The target is a bacterial NADPH-dependent 7-cyano-7-deazaguanine reductase.

Target sequence: MLQFWPRSTRTITDRPRRSHSDMSTLETFPNPQPGRDYEIAIRCPEFTSVCPKTGLPDFGEIRITYVPDARCLELKSLKYYLIDFRNKGIFYEAVTNQILEDLVAACHPRRMTVVGDFSVRGGIATTVTATYPSAHPHRA

Starting binder sequence: MSEETRKILDELVKEARELIKKLETEDPREVFEEFKKLMKRYGDEMERRGIKPEDPKEVFKMLLYEYYRELLRKDEELEKRR

This is the structural model for those sequences.
Amino acid sequence: MLQFWPRSTRTITDRPRRSHSDMSTLETFPNPQPGRDYEIAIRCPEFTSVCPKTGLPDFGEIRITYVPDARCLELKSLKYYLIDFRNKGIFYEAVTNQILEDLVAACHPRRMTVVGDFSVRGGIATTVTATYPSAHPHRA
Amino acid sequence: MSEETRKILDELVKEARELIKKLETEDPREVFEEFKKLMKRYGDEMERRGIKPEDPKEVFKMLLYEYYRELLRKDEELEKRR
Repeated sequence: MLQFWPRSTRTITDRPRRSHSDMSTLETFPNPQPGRDYEIAIRCPEFTSVCPKTGLPDFGEIRITYVPDARCLELKSLKYYLIDFRNKGIFYEAVTNQILEDLVAACHPRRMTVVGDFSVRGGIATTVTATYPSAHPHRA
Repeated sequence: MSEETRKILDELVKEARELIKKLETEDPREVFEEFKKLMKRYGDEMERRGIKPEDPKEVFKMLLYEYYRELLRKDEELEKRR
């Protein structure tokens, strides 16, 4: 927690940030009811990141809903993982998708949705929803 | 850094640390809402004054660090009781 975060001084206009390997490690534990589909809903109302354009804090709520397969997310590690975004310059769209990707890689759920609810800007409130598996009806 | 900018930052730090102390006794959700309002107010004020971000940015980062450090400390205390 005392390590200085890299400053995002390069202009990467409208590009999602790449995954940061310096994030706290997500932990999991065995699903106690693998023979049943059940839904776990997690609300993280104190989410903070940094606006890449202004350097000011961005605030939001992250909501995670998933059906576990073999493993469930361990909540203490999830808390530290999410808090590590507090000093990262990342757009709303990128952070929501990054969280989905990292959580899926950690626990391999049957399905998962991550919703980022972010503060109003210019009279517009933004909600980003990212879903696993992706809705791809077919590929040629 | 200008004398005016230093005074504004000193006021921000003082107010933010008072809010962080409230984590000992108040609902963390209510404290967080006040903390968000405080950070936004000072961010808007510094933009209005045309203050460059190098000095305010480090103060904002320090205060976010202090806030989450106290939040995690309280959570760890509660976990010990379980």

All structures and binding effects described here are computed predictions, and none is a measurement.

From what the model says, the binder substitution Gly43→Met likely diminishes binding. Gly43, in the second helix, only grazes target Leu56, and with methionine there the binder cannot be placed reliably. A long side chain may be hard to accommodate in this setting, so the starting sequence remains the working design.

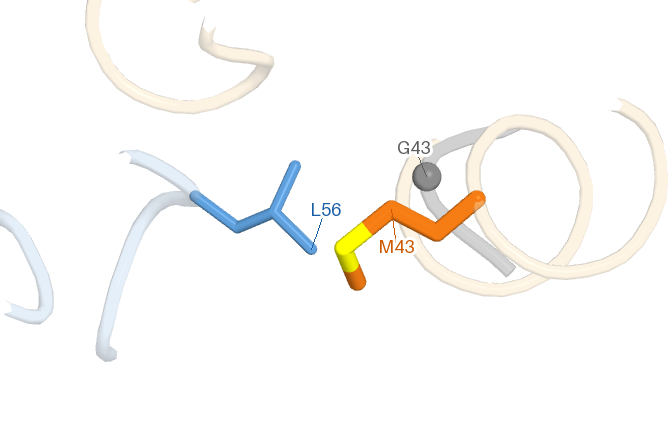
Gly43→Met, laid onto the earlier pose beside target Leu56, with the old residue in gray, the new in orange and the target in blue. Only one of the repeated predictions is pictured each time, with dashes for its possible hydrogen bonds; only those that persist from model to model count as bonds in the text.

One would expect the Arg29→His variant to bind more tightly than the working design. Both side chains, on the second helix, make only marginal contact with target Glu46, so the contacts do not explain the gain. His29 is carried forward.

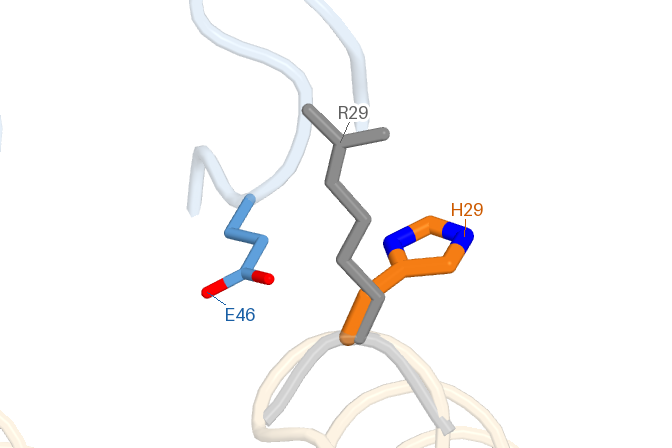
Arg29→His near target Glu46, with the old binder laid onto the new pose.

Binding is next evaluated for Gly43→Ile, which is predicted to hurt it. Glycine's faint contact with target Leu56 again gives way to an uncertain complex. Two different hydrophobic residues now suggest that bulk added here alone is unwelcome, and glycine stays.

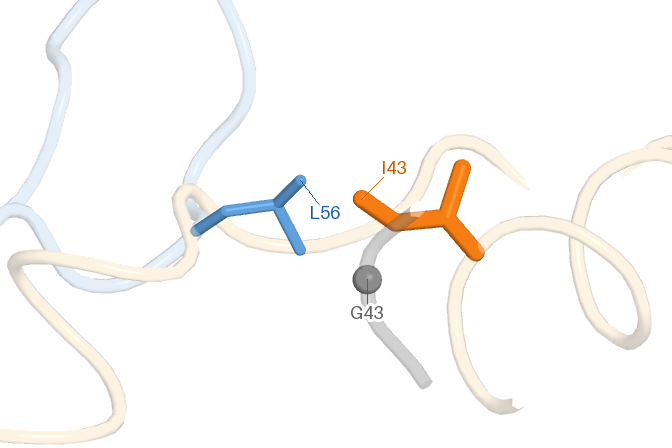
Gly43→Ile, laid onto the earlier pose beside target Leu56.

In the variant combining Glu58→Met, Tyr68→Glu and Arg69→Asp, all in the third helix, predicted recognition is far poorer than in the working design. No dependable binding mode emerges. Glu58 and Arg69 have no lasting target contact, whereas Tyr68 hydrogen-bonds to target Thr48 and the Glu46 backbone and rests against Thr48, Ile83 and Arg86. Losing its ring and hydroxyl is a plausible cause, though the three effects cannot be separated. None is kept.

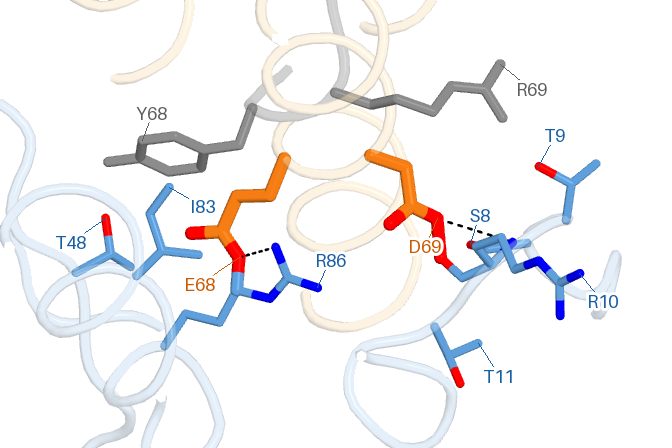
Tyr68→Glu and Arg69→Asp, with target residues including Thr48, Ile83 and Arg86.

According to the model, Pro53→Arg likely diminishes binding greatly. Binder Pro53, at the start of the third helix, lies against target Thr54, and the arginine variant has no well-defined placement. Proline's compact ring may both fit this spot and steady the backbone, so that a long, charged chain is a poor substitute. Proline stays.

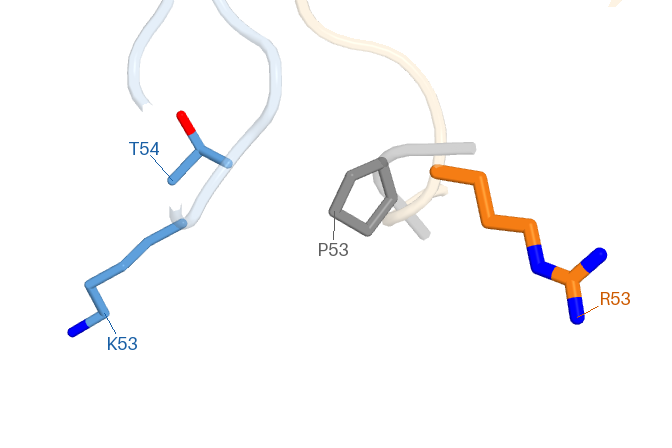
Binder Pro53→Arg, laid onto the earlier pose beside target Lys53 and Thr54.

The Tyr65→Asp variant would be expected to bind more weakly than the working design. Tyr65, in the third helix, only brushes target Arg86. Although aspartate could in principle pair with arginine, the modelled complex becomes uncertain, and the substitution is dropped.

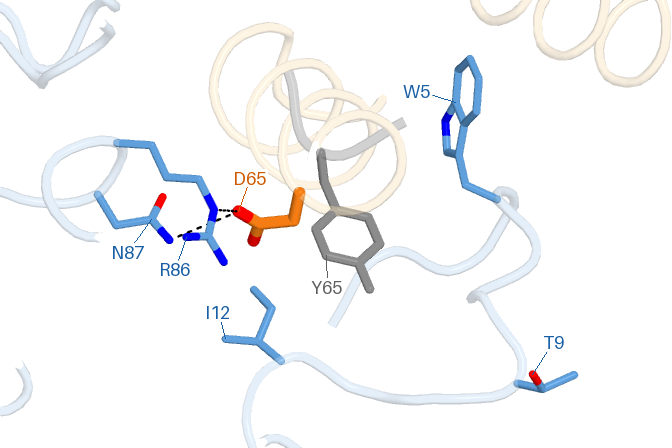
Tyr65→Asp, with target residues including Trp5, Arg86 and Asn87.

Evaluation of Leu64→Val predicts that it helps binding greatly. In the middle of the third helix, leucine contacts target Thr48 and Pro57, while valine keeps Pro57 and exchanges Thr48 for Arg86. Elsewhere, binder His29 gains contact with target Pro45, and binder Glu47 leaves target Leu56. The shorter side chain may let the helices seat better while keeping this position nonpolar. Val64 joins the working design.

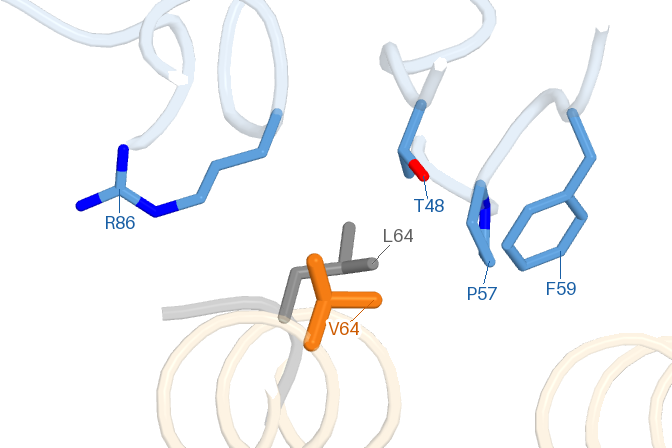
Leu64→Val among target Thr48, Pro57, Phe59 and Arg86.

With Lys57→Asn, Glu58→Pro and Met62→Arg together, predicted recognition is much poorer than in the working design. Binder Asn57 keeps lysine's contact with target Gly55 and adds a hydrogen bond to the Thr54 backbone, while positions 58 and 62 make no steady contact before or after. Binder Glu47 regains target Leu56, but binder Pro53 loses Thr54. Proline may distort the third helix, although this variant cannot establish that. All three are discarded.

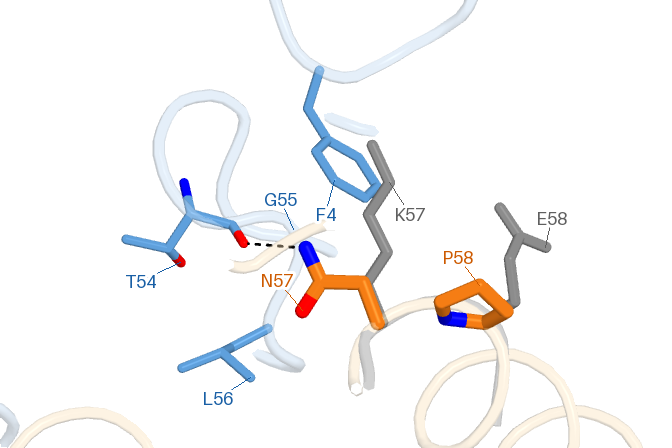
Lys57→Asn and Glu58→Pro, with target Phe4, Thr54, Gly55 and Leu56.

The model indicates that the reversal His29→Arg likely diminishes binding. In the current design, histidine sits against target Pro45 and hydrogen-bonds to Glu46. Arginine loses both interactions and brings its positive charge close to target Arg43. Repulsion may help explain why the smaller, largely neutral histidine is preferred in both comparisons, and His29 is retained.

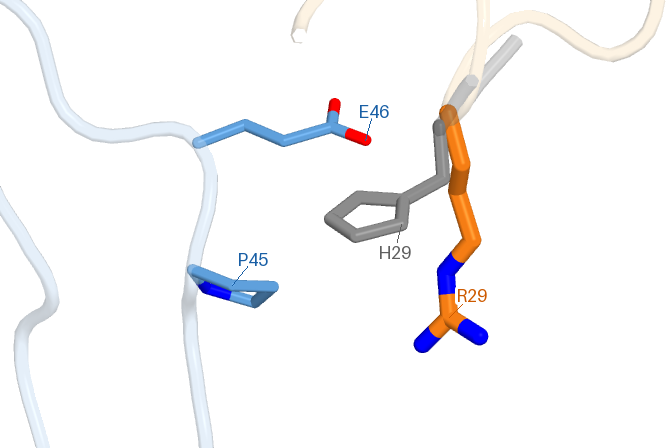
His29→Arg beside target Pro45 and Glu46.

One would expect Phe60→Thr to give a weaker binder than the working design. Phenylalanine reaches from the third helix across target Leu56 and Pro57, whereas threonine reaches only Pro57. The binder shifts: its His29 gains a backbone hydrogen bond with target Glu46 and its Phe35 meets target Phe59, but its Lys40 loses a hydrogen bond to the target's Val120 backbone. The new contacts apparently cannot replace the ring's nonpolar coverage, so Phe60 stays.

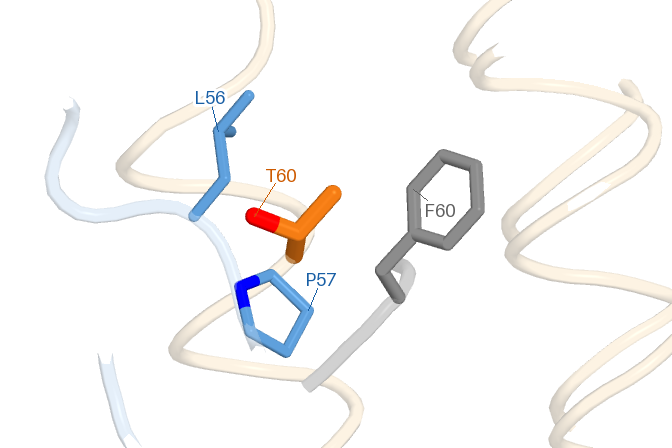
Phe60→Thr beside target Leu56 and Pro57.

Assessed together, Phe60→Ser, Lys61→Ala and Val64→Gln are predicted to hurt binding severely. Serine keeps target Leu56 but loses Pro57, alanine exchanges lysine's faint contact with target Asn87 for Trp5, and glutamine retains valine's partners. The binder moves, gaining contacts through its Met39, Pro53 and Pro56 while losing others through His29, Lys40 and Lys57. Two polar residues facing a greasy patch may be costly, though no single substitution can be blamed. The working design is unchanged.

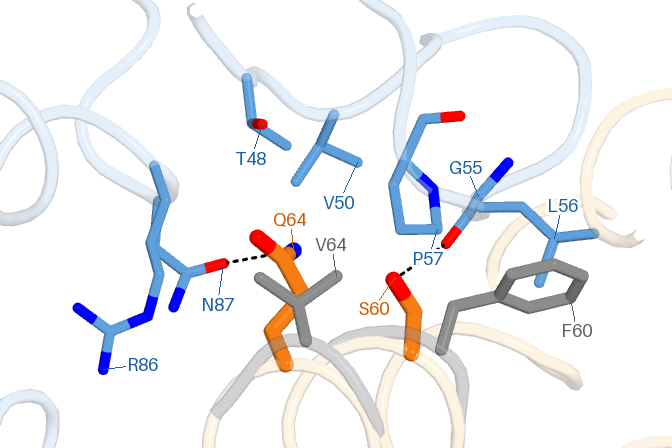
Val64→Gln and Phe60→Ser near target Leu56, Pro57 and Arg86, with the old binder laid onto the new pose.

In the Tyr65→Ile variant, modelled recognition falls far below that of the working design. As with aspartate, the binder's position becomes uncertain. Tyrosine's slight contact with target Arg86 explains little, but losses with both a charged and an aliphatic replacement suggest that its size or aromatic shape matters. Tyr65 is kept.

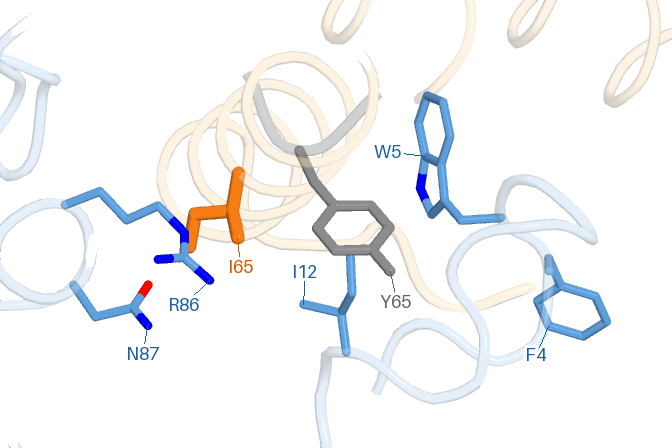
Tyr65→Ile, with target residues including Phe4, Trp5 and Arg86.

From what the model says, Phe32→Asn, Lys61→Gln and Val64→Glu together likely diminish binding sharply. No credible arrangement is found. The variant removes the second-helix ring that lies against target Glu46 and Phe59, replaces a lysine that skims target Asn87, and puts a charge where valine meets target Pro57 and Arg86. Lost nonpolar surface is a reasonable explanation for the group, which is set aside.

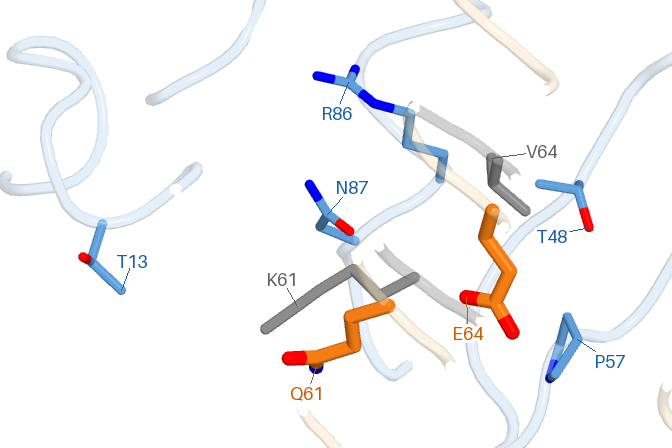
Val64→Glu and Lys61→Gln, with target residues including Pro57, Arg86 and Asn87.

A variant bearing Phe32→Ser, Tyr65→Asn and Leu72→Val is expected to bind more weakly than the working design. Serine keeps target Glu46 but loses Phe59, and valine keeps target Tyr80 but loses Ile83. Asparagine trades tyrosine's light touch on target Arg86 for a hydrogen bond to Asn87, and in the shifted complex binder Lys36 hydrogen-bonds to the target's Pro45 backbone. These polar gains seem not to repay the lost hydrophobic contact, and the variant is not adopted.

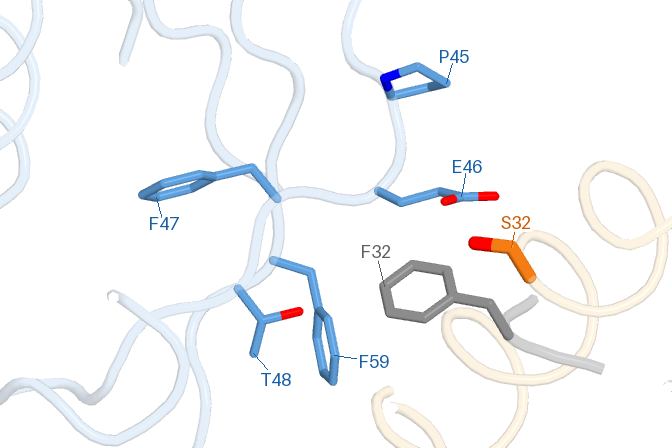
Phe32→Ser, with target residues including Glu46 and Phe59.

Evaluated as a set, Gly43→Met, Lys57→Asn and Lys61→Leu are predicted to help binding. The binder shifts, and Met43 meets target Leu56, with which glycine had no steady contact. Binder Asn57 keeps target Gly55 and adds Leu56 and a hydrogen bond to the Thr54 backbone. Leu61 leaves lysine's marginal contact with target Asn87 for Val50 and Pro57, and binder Pro53 also reaches Leu56.

Fuller enclosure of this hydrophobic patch may explain the gain. Met43 fared worse alone and Asn57 worse with other partners, so the benefit appears to depend on context and cannot be assigned to one substitution. All three enter the working design.

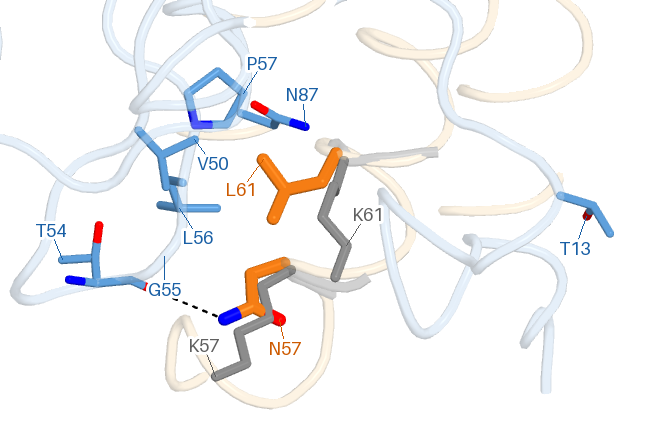
Lys57→Asn and Lys61→Leu, with target residues including Val50, Thr54, Leu56 and Pro57.

In the Phe60→His variant, predicted recognition is poorer than in the working design. Both rings contact target Leu56 and Pro57, so the difference presumably lies in their chemistry. Histidine is smaller and more polar, and, like threonine, probably complements these nonpolar residues less well. Phe60 remains.

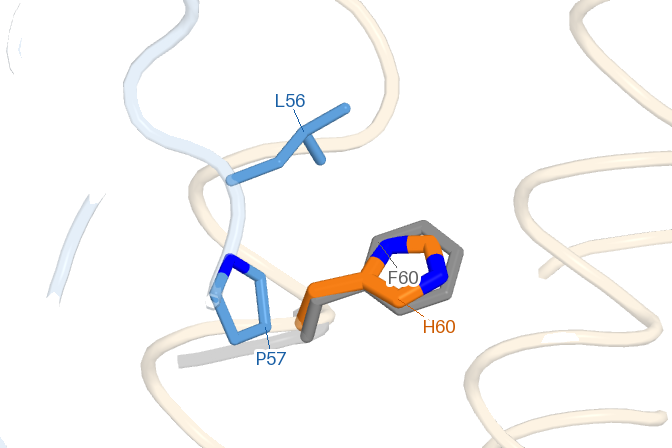
Phe60→His beside target Leu56 and Pro57.

The model suggests that Lys40→Tyr, Met62→Arg and Arg73→Glu together diminish binding greatly. The complex is no longer well defined. Beforehand, binder Lys40 only skirts target Phe59, Ser119 and Val120, binder Met62 grazes target Trp5, and binder Arg73 has no steady partner. These sparse contacts do not account for the loss, and the substitutions are rejected.

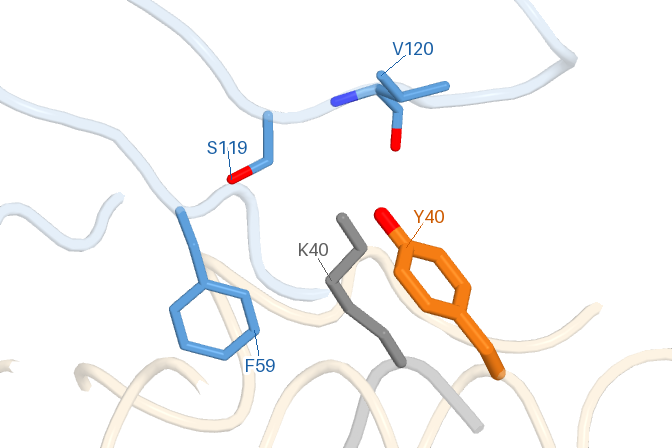
Lys40→Tyr, laid onto the earlier pose beside target Phe59, Ser119 and Val120.

The best design overall carries Arg29→His, Gly43→Met, Lys57→Asn, Lys61→Leu and Leu64→Val. It is predicted to bind far better than the starting design, with a confidently modelled interface.

Final binder sequence: MSEETRKILDELVKEARELIKKLETEDPHEVFEEFKKLMKRYMDEMERRGIKPEDPNEVFLMLVYEYYRELLRKDEELEKRR

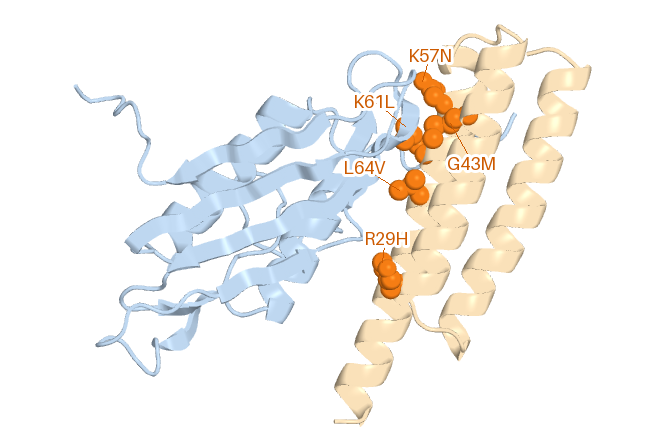
The whole final complex, with the target in pale blue, the binder in pale orange and the side chains that differ from the start as orange spheres.

The predictions favor a closely fitted nonpolar surface against target Val50, Leu56 and Pro57. On the binder, this means phenylalanine at 60, valine rather than leucine at 64, and proline at 53, with Met43, Asn57 and Leu61 taken as a set. At the second helix's other end, they favor His29 against target Pro45 and Glu46, with Phe32, Lys36 and Met39 covering target Phe59.

Along the third helix, the favored design keeps tyrosine at 65, Tyr68 for its combined hydrogen bonds and ring contacts, and Leu72 against target Tyr80 and Ile83. Binder Asp75 and Glu79 form salt bridges with target Lys79 and Lys76, respectively, although neither was varied.

The predictions disfavor arginine at binder position 29 or 53, small or polar residues at 60, replacement of Tyr65, and bulk added at 43 alone. Combinations that make positions 32, 64 or 68 polar or charged also fare poorly, and an extra hydrogen bond is not expected to make up reliably for lost hydrophobic contact.